Client: One arginine stands out on this site: it lies on a strand of the target, and acids from the antibody's light chain close in on it. The target is bS6m, a protein of the small subunit of the mitochondrial ribosome. The binder is an antibody Fv, a heavy chain (H:) paired with a light chain (L:).

Target sequence: MPRYELALILKAMQRPETAATLKRTIEALMDRGAIVRDLENLGERALPYRISAHSQQHNRGGYFLVDFYAPTAAVESMVEHLSRDIDVIRGNIVKHPLTQELKECEGIVPVPLAEKLYSTKKRKK

Starting binder: VH: QVQLQQSGAELAKPGASVNLSCKASGYNLLWYYVHWVKQRPGQGLEWIGYIIIELDLTSYNQQFKDKATLTADKSSSTAYMQLSRLTYEDSSVYYCARSNGRRRRDKGYKVVWGTGTTVTVSS VL: DVLMTQIPLSLPVSLGDQASISCRSSQNLSYSDDDSDLEWYLQKPGQSPKLLIYKASIRASGVPDRFSGSGSGTDFTLKISRVEAEDLGVYYCFQGIYLPPTFGSGTKLEIK

The two are predicted to dock like this:
């Protein structure tokens, strides 16, 4: 079962609201057959620029990383779920970065576009 | 290295319930996965479930979903497991264990186990 | 549930021997082409289990280098290059990639 990382930026909220949003996010992953192995709180911090999400402007956010195993089919569904959550500013799901892929250091190398699988960025039709 | 602190041995009658506790010494467990594991005398290990205390988020082995209830108290950073409708088959040592993050593939992964709580179900 | 089968169930050794313990999973534990999520634990007599190896081959902090893990997919091996008295106890493999997480049946390492 493939391994993924969800990089999550939540709306700056009080502790109970933040916990509730994380809980429902992880529950949505588990409902899609995911096994969550790690959750890391990177803290609340200023955003690098003001981000517009759900008709609101944000200048701060709570940063989290979620490490999970899931069926490939669940990932697109999960991104769609995150895009509808008003308390989620951003959610990106990528294949979990492997230390083996970093052994060939030729300077600072941006993450290849092929490793960024899914984003909550709103699609236009 | 320091084991998680678990509550003392329990002696209970069939049909009763017991509540077991798990707490760290010198730090809080709020953002850890606190796992619960059953070991019957002379037998292997069975995973019961986990809780993330800060989130009040649980995951259960289906085998134990009607037997065990995982809860927590955020203010004391204490995880609890209630075992209900006890039978003789519930007599075991119950461990809690916490894992820290497995950030990428680095060597920082740790699992710290508790001291275990013996539950004895006897008439 | 994912069945974790360990061979042998009992492994009598003399101190200083090499020891080899096998674990076979009923499901593929790979999460990438080169990586498998398999852990090894040691439970010494009268003690709680302790993590030895994670991701099939990475030694946990403080674990002596005489312990090594290998394998991928469904077949895994724990080797002890020179058994010491403190290594005696029951060894368990463990998978956490599928719900529910499951332990192997155990291998008791004991003196001949």
């Amino acid at each position: 079962m493939p391994r993924y990382e969800l990089a999550l930026i939540l709306k700056a909220m009080q502790r109970p609201e933040t916990a509730a949003t994380l809980k429902r996010t992880i529950e949505a992953l588990m409902d899609r057959g995911a096994i969550v192995r790690d959750l890391e709180n990177l803290g609340e911090r200023a955003l690098p620029y003001r981000i517009s999400a759900h008709s609101q402007q944000h200048n701060r956010g709570g940063y989290f990383l979620v490490d999970f195993y899931a069926p490939t089919a669940a990932v697109e569904s999960m991104v769609e779920h995150l895009s509808r959550d008003i308390d989620v500013i951003r959610g990106n799901i990528v294949k979990h970065p492997l230390t083996q892929e970093l052994k060939e250091c030729e300077g600072i190398v941006p993450v290849p576009l092929a490793e960024k699988l899914y984003s909550t960025k709103k699609r236009k039709k | 290295q320091v084991q998680l602190q678990q509550s003392g041995a329990e002696l209970a009658k069939p049909g009763a319930s017991v509540n077991l506790s798990c707490k760290a010494s010198g730090y809080n467990l709020l953002w850890y996965y606190v796992h619960w594991v059953k070991q019957r005398p002379g037998q292997g290990l069975e995973w019961i479930g986990y809780i993330i205390i800060e989130l009040d988020l649980t995951s259960y082995n289906q085998q134990f979903k009607d037997k065990a209830t995982l809860t927590a108290d955020k203010s004391s950073s204490t995880a609890y497991m209630q075992l209900s409708r006890l039978t003789y088959e519930d007599s075991s040592v119950y461990y809690c264990a916490r894992s820290n993050g497995r950030r990428r593939r680095d060597k920082g992964y740790k699992v710290v186990w508790g001291t275990g709580t013996t539950v004895t179900v006897s008439s | 549930d994912v069945l974790m089968t360990q061979i042998p169930l009992s492994l009598p050794v003399s101190l200083g021997d090499q020891a080899s313990i096998s674990c076979r999973s009923s499901q593929n534990l790979s999460y990438s082409d080169d990586d498998s999520d398999l852990e090894w634990y040691l439970q010494k007599p009268g003690q709680s289990p302790k993590l030895l190896i994670y991701k099939a081959s990475i030694r946990a902090s403080g674990v002596p280098d005489r312990f090594s893990g290998s394998g991928s997919g469904t077949d895994f091996t724990l080797k002890i290059s020179r058994v010491e008295a403190e290594d005696l106890g029951v060894y368990y493999c463990f998978q956490g990639i599928y719900l529910p997480p499951t332990f192997g049946s155990g291998t008791k390492l004991e003196i001949k």

Each antibody chain is numbered straight through from its own first residue, and residues without a prefix belong to the target. What surrounds that arginine, Arg37, at the start?

Consultant: L:Asp37 and L:Glu39 both form salt bridges with it in the model, while H:Arg102 brings a like charge close by. Elsewhere, the heavy chain lays H:Trp31, H:Leu55 and H:Leu57 over a largely greasy surface that includes Leu22, Ile26 and Leu39. All of this, structures and binding changes alike, is computed; none of it has been measured.

Client: Start with CDR-H2. True or false: H:Glu54→Arg makes the binder a weaker binder of the target.

Consultant: True, by a wide margin in the prediction. In the parent, H:Glu54 forms a salt bridge with Arg15. With arginine there, the model no longer settles on a dependable placement, so no new contact can be trusted. The likely reason is charge: an acid that pairs with Arg15 becomes a base that should repel it. The parent remains the starting design.

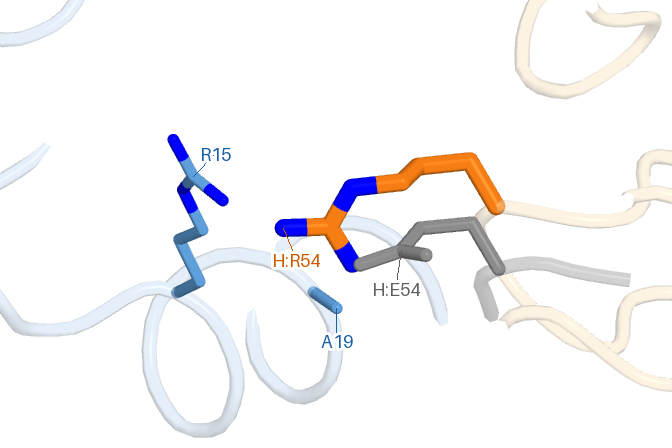
Close-up of H:Glu54→Arg, with the old side chain in gray, the new one in orange and target residues Arg15 and Ala19 in blue. Dashes in these pictures mark polar contacts in a single prediction; the text counts only contacts that most of the models share.

Client: Now CDR-H3. Predict the consequence of H:Arg104→Leu for target engagement.

Consultant: Probably weaker engagement. H:Arg104 rests against His96 in the parent; leucine instead lies against Glu5 and Leu65. H:Arg102 also moves out of its close approach to Arg37, which ought to help if anything. The contacts don't settle the matter, though a greasy side chain may be a poor neighbour for the charged Glu5. The mutation is not kept.

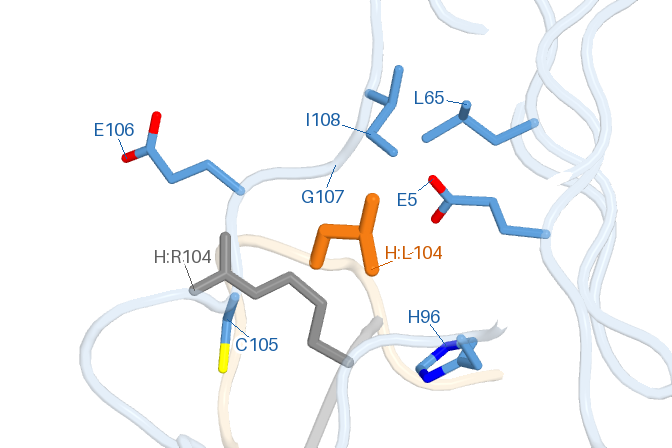
Close-up of H:Arg104→Leu, the old binder laid onto the new pose, with target residues including Glu5, Leu65 and His96.

Client: Further along the same loop, describe the binding consequence of the H:Tyr109→Lys variant.

Consultant: Decline, as the model predicts it. H:Tyr109 only grazes Arg37 in the parent, whereas the lysine puts a second positive charge beside it. H:Arg102 moves away from Arg37 and gains a salt bridge with Glu5, but that doesn't rescue the variant. Repulsion between lysine and Arg37 is the probable cause. The starting design is still the parent.

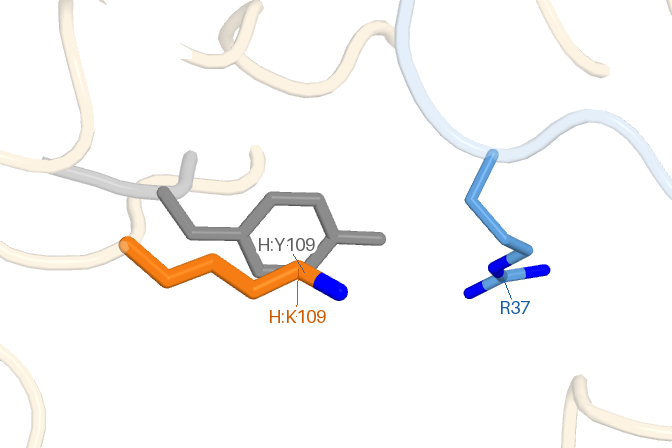
Close-up of H:Tyr109→Lys beside target Arg37.

Client: Back to CDR-H2. Does H:Glu54→Ser weaken or strengthen the grip of this binder on the target?

Consultant: It weakens it, and the predicted loss is large. The parent's salt bridge between H:Glu54 and Arg15 has no counterpart here, because the model again fails to commit to a pose. Serine is small and uncharged, so it presumably cannot replace the acid's attraction to Arg15. The parent is unchanged.

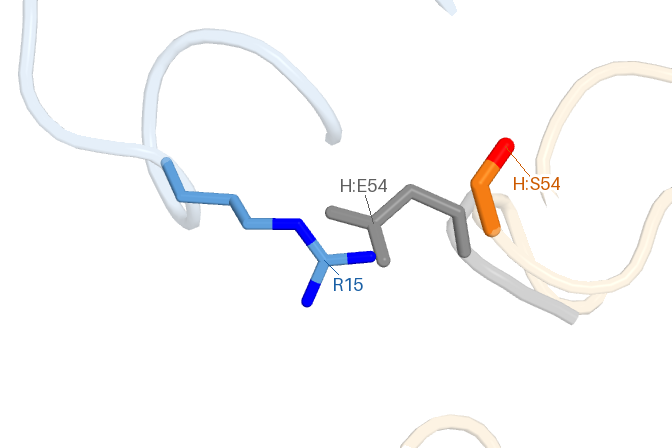
Close-up of H:Glu54→Ser near target Arg15.

Client: Over to the light chain, in CDR-L3. Quick sanity check on L:Ile97→Met: gain, loss or wash?

Consultant: Gain, a plain one in the prediction. Yet both side chains rest on the same two residues, Met1 and Tyr69. Other changes look mixed: H:Tyr33 loses its packing on Val36, H:Arg102 eases away from Arg37, and H:Arg103 trades a salt bridge with Glu40 for a like-charge approach to Arg3. The contacts therefore don't explain the gain. The mutation is carried forward, so the parent now has L:Met97.

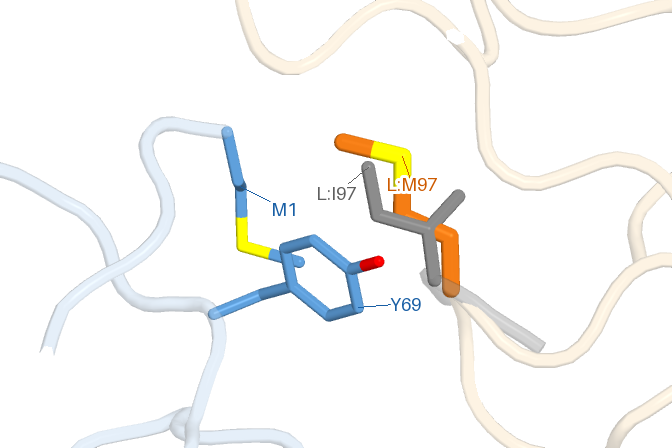
Close-up of L:Ile97→Met with target residues Met1 and Tyr69.

Client: In that new parent, and in the same loop, is binding to the target diminished in the L:Leu99→Trp variant?

Consultant: Yes, predicted binding is diminished. L:Leu99 only brushes Ile35 in the parent, and tryptophan packs on it more fully. H:Tyr33 also gains a hydrogen bond to the backbone of Val36, and H:Leu57 gains packing on Met30. Against that, the backbone of H:Gly101 loses its hydrogen bond to Asp38. Tryptophan's bulk may disturb the fit, but the contacts don't prove it. The leucine stays.

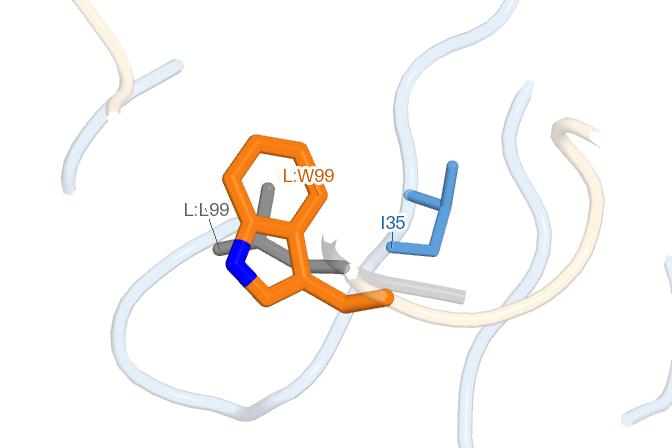
Close-up of L:Leu99→Trp with target Ile35.

Client: True or false: H:Arg104→Tyr, in CDR-H3, makes the binder a weaker binder of the target.

Consultant: False; its predicted binding barely shifts. In this parent H:Arg104 has only a glancing contact with Glu40, and tyrosine has the same. With so little contact before or after, the swap probably has little to act on. The arginine stays.

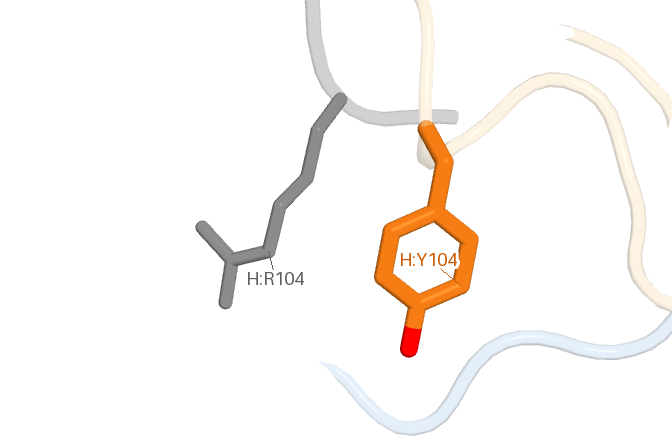
Close-up of H:Arg104→Tyr, the old binder laid onto the new pose.

Client: Predict the consequence of H:Leu30→Ala, in CDR-H1, for target engagement.

Consultant: Probably no change in engagement. Leucine and alanine both touch Arg15 only lightly, so trimming the side chain presumably costs little. Neighbours trade contacts: H:Trp31 picks up Ala19 but gives up Leu39, which H:Ile52 now covers; H:Leu55 reaches Lys23; L:Met97 loses Met1. The parent keeps its leucine.

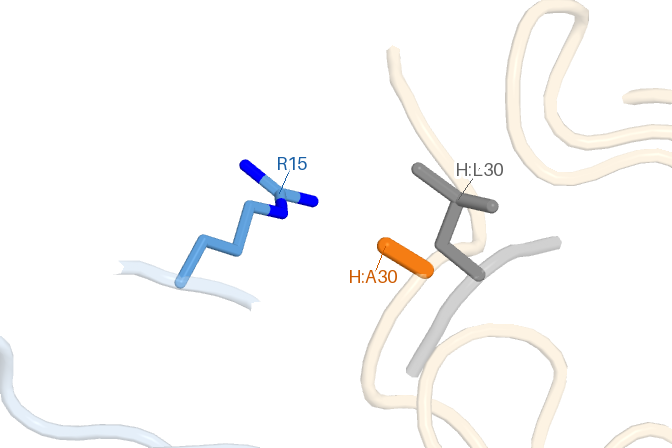
Close-up of H:Leu30→Ala near target Arg15.

Client: Describe the binding consequence of the L:Tyr98→Phe variant, in CDR-L3.

Consultant: None, according to the model. L:Tyr98 packs on Met1, while phenylalanine only skims it; H:Leu55 gains contact with Lys23. The mutation removes just a hydroxyl, which has no hydrogen bond to the target in the parent's model, so its loss is probably cheap. The tyrosine stays.

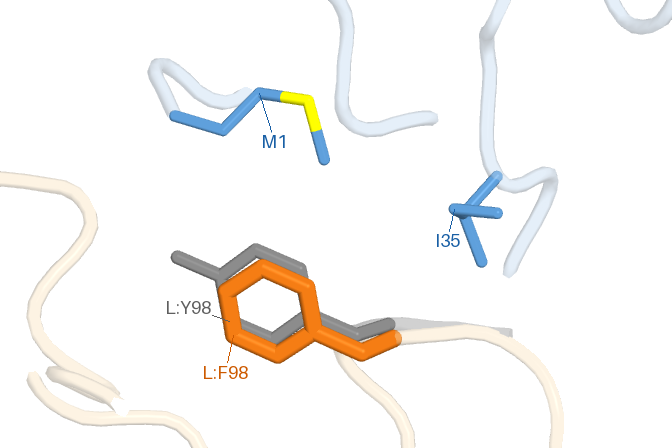
Close-up of L:Tyr98→Phe with target residues Met1 and Ile35.

Client: Does H:Tyr33→Leu, in CDR-H1, weaken or strengthen the grip of this binder on the target?

Consultant: It strengthens it, a plain predicted gain. H:Tyr33 packs on Asp38 and Leu39 in the parent; leucine packs on Val36 and Asp38. H:Ile52 takes up the contact with Leu39, H:Leu55 adds Lys23, and H:Leu57 exchanges Glu27 for Met30. H:Arg103 also leaves its like-charge approach to Arg3. A plausible reason is that a purely greasy side chain suits Val36. The mutation is carried forward, so the parent now has L:Met97 and H:Leu33.

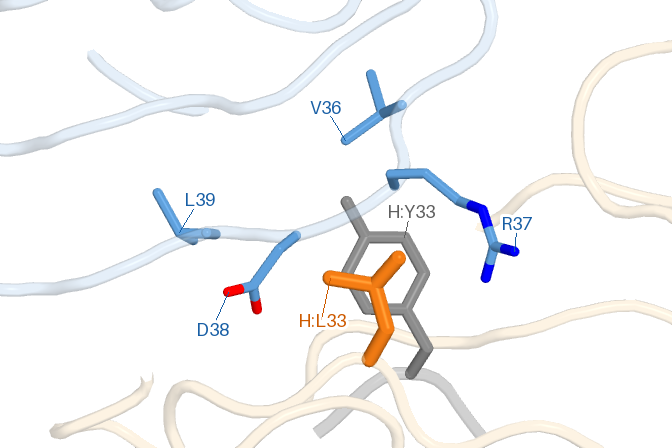
Close-up of H:Tyr33→Leu with target residues Val36, Arg37, Asp38 and Leu39.

Client: Then revisit the light chain in this parent. Quick sanity check on L:Met97→Ile: gain, loss or wash?

Consultant: Wash, by the prediction. Both side chains pack on Met1 and Tyr69, and L:Tyr31 adds contact with Pro2. Both are greasy and of broadly similar size, which may be why they are interchangeable here. This tempers the earlier result: methionine's advantage over isoleucine does not reappear in this parent. Methionine stays.

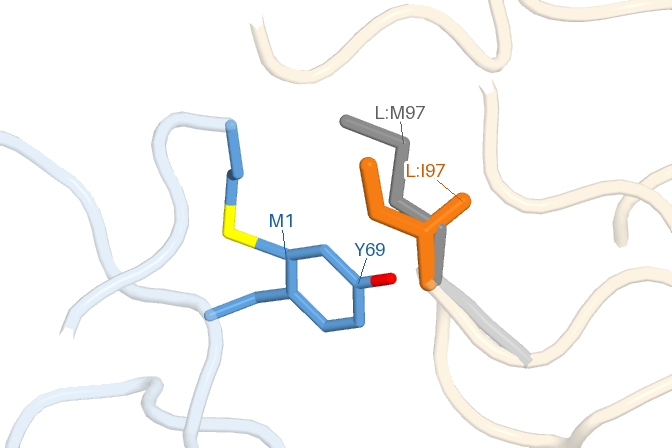
Close-up of L:Met97→Ile with target residues Met1 and Tyr69.

Client: Is binding to the target diminished in the H:Arg104→Asn variant?

Consultant: No, the model has it undiminished. In this parent H:Arg104 forms a salt bridge with Glu5, and asparagine makes no steady contact with the target. That salt bridge therefore seems to add little to the predicted binding. The arginine is retained all the same.

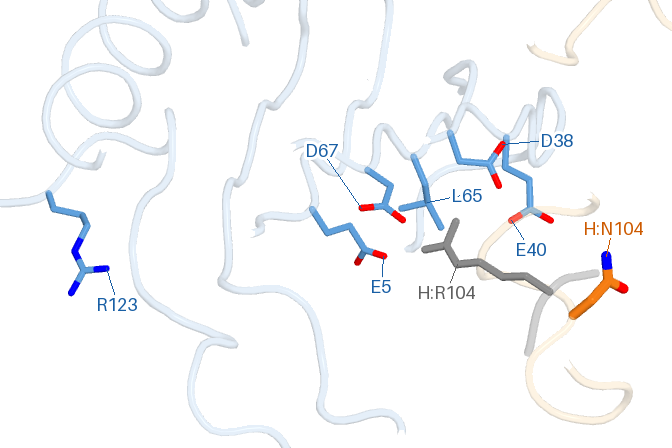
Close-up of H:Arg104→Asn with target residues including Glu5, Asp38 and Glu40.

Client: Reverse the charge, then. True or false: H:Arg104→Glu makes the binder a weaker binder of the target.

Consultant: False; predicted binding hardly moves. The salt bridge with Glu5 goes, and the new acid finds no lasting contact, while H:Arg103 packs on Glu40. An acid would be expected to repel Glu5 at close range, but here it does not stay near the target. The parent is unchanged.

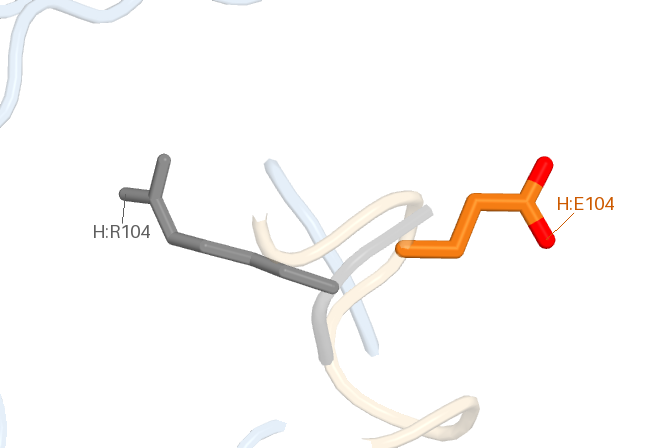
Close-up of H:Arg104→Glu, the old binder laid onto the new pose.

Client: Predict the consequence of L:Ser32→Lys, in CDR-L1, for target engagement.

Consultant: Probably no change in engagement. L:Ser32 just touches Leu98, and lysine holds no steady contact. Around it, L:Tyr31 gives up its hydrogen bond and packing with Arg3 for packing on Met1 and Pro2, L:Asp34 gains Leu98, and H:Trp31 loses Leu39. These gains and losses may simply offset one another. The serine stays.

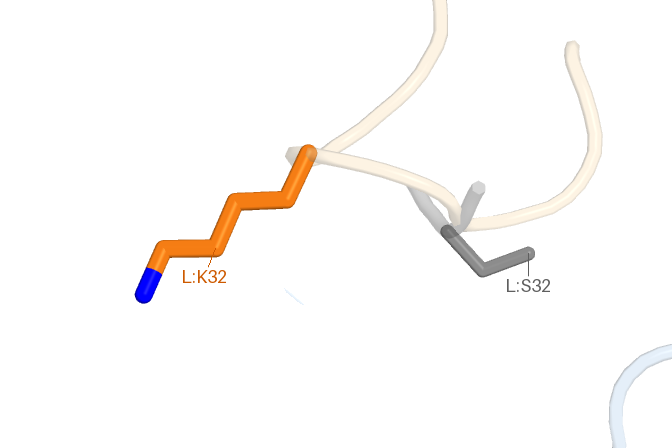
Close-up of L:Ser32→Lys, the old binder laid onto the new pose.

Client: Describe the binding consequence of the L:Lys55→Arg variant, in CDR-L2.

Consultant: None, in the model's estimate. The lysine lightly touches Arg3, His96 and Thr99; the arginine lightly touches Leu98. L:Asp35 loses a hydrogen bond to Thr99, with no visible penalty. The positive charge is the same and contact is slight either way, which probably explains the result. The lysine stays.

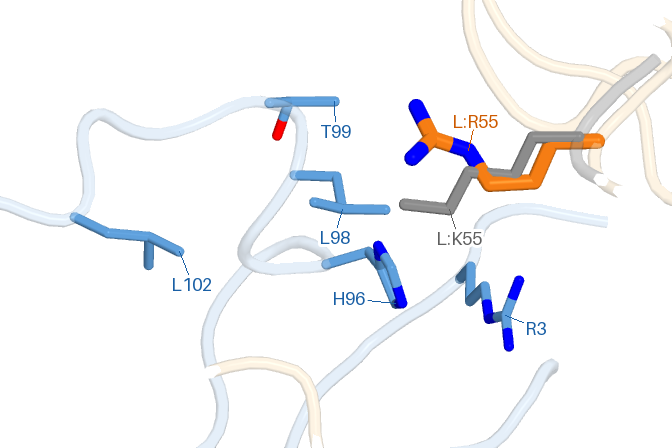
Close-up of L:Lys55→Arg with target residues Arg3, His96, Leu98, Thr99 and Leu102.

Client: Does H:Asp106→Tyr, in CDR-H3, weaken or strengthen the grip of this binder on the target?

Consultant: Neither; the predicted grip is essentially unchanged. H:Asp106 has no steady contact with the target, and tyrosine manages only a light touch on Glu106. A position this loosely engaged probably has little influence. The aspartate stays.

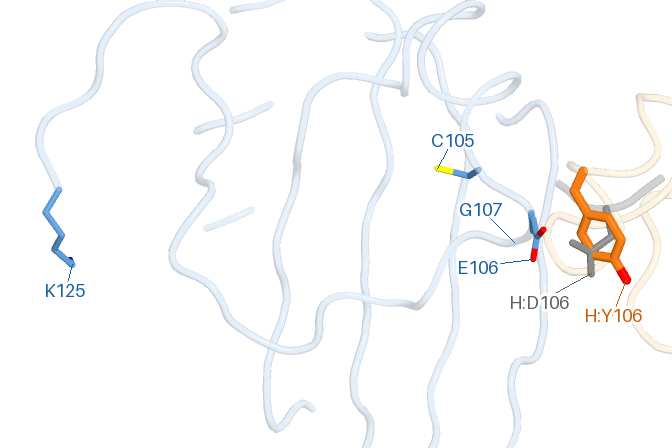
Close-up of H:Asp106→Tyr with target residues Cys105, Glu106, Gly107 and Lys125.

Client: Which design is the overall best?

Consultant: The parent carrying L:Ile97→Met and H:Tyr33→Leu. Its predicted improvement over the starting design is large, and its modelled interface is confident.

Final binder: VH: QVQLQQSGAELAKPGASVNLSCKASGYNLLWYLVHWVKQRPGQGLEWIGYIIIELDLTSYNQQFKDKATLTADKSSSTAYMQLSRLTYEDSSVYYCARSNGRRRRDKGYKVVWGTGTTVTVSS VL: DVLMTQIPLSLPVSLGDQASISCRSSQNLSYSDDDSDLEWYLQKPGQSPKLLIYKASIRASGVPDRFSGSGSGTDFTLKISRVEAEDLGVYYCFQGMYLPPTFGSGTKLEIK

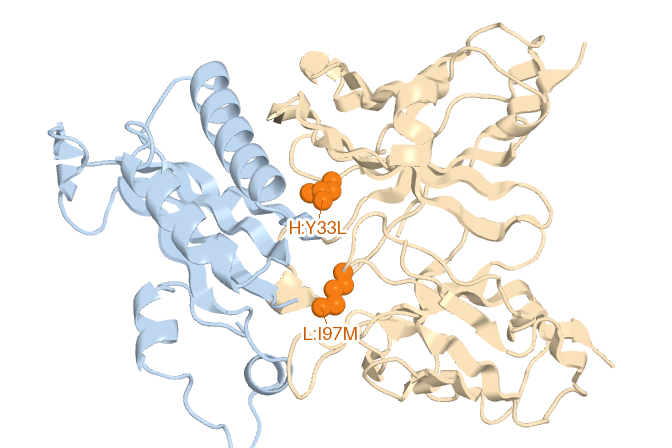
The whole final complex, target in pale blue and binder in pale orange, with the side chains that differ from the start shown as orange spheres.

Client: So what does this target want from a binder?

Consultant: The predictions favor an acid facing Arg15. H:Glu54 is the clearest case, since both arginine and serine there bring a large predicted loss. Arg37 appears to want acids too: L:Asp37 and L:Glu39 pair with it, though neither was varied. H:Tyr109 hydrogen-bonds to Arg37 in the final model, and lysine there is predicted to hurt, so avoid adding positive charge beside either arginine.

The greasy surface calls for greasy side chains. H:Trp31, H:Leu55 and H:Leu57 cover much of it, again untested by mutation. At H:33, leucine is favored over tyrosine beside Val36. At L:97, keep a greasy residue against Met1 and Tyr69; methionine helps in one parent but only matches isoleucine in another. At L:99, leucine is preferred to bulky tryptophan near Ile35.

Other positions look forgiving. H:104 accepts tyrosine, asparagine or glutamate without predicted cost, although leucine did worse in the starting design. The single changes tried at H:30, L:98, L:32, L:55 and H:106 barely matter either, so effort is better spent on the acids and the greasy core.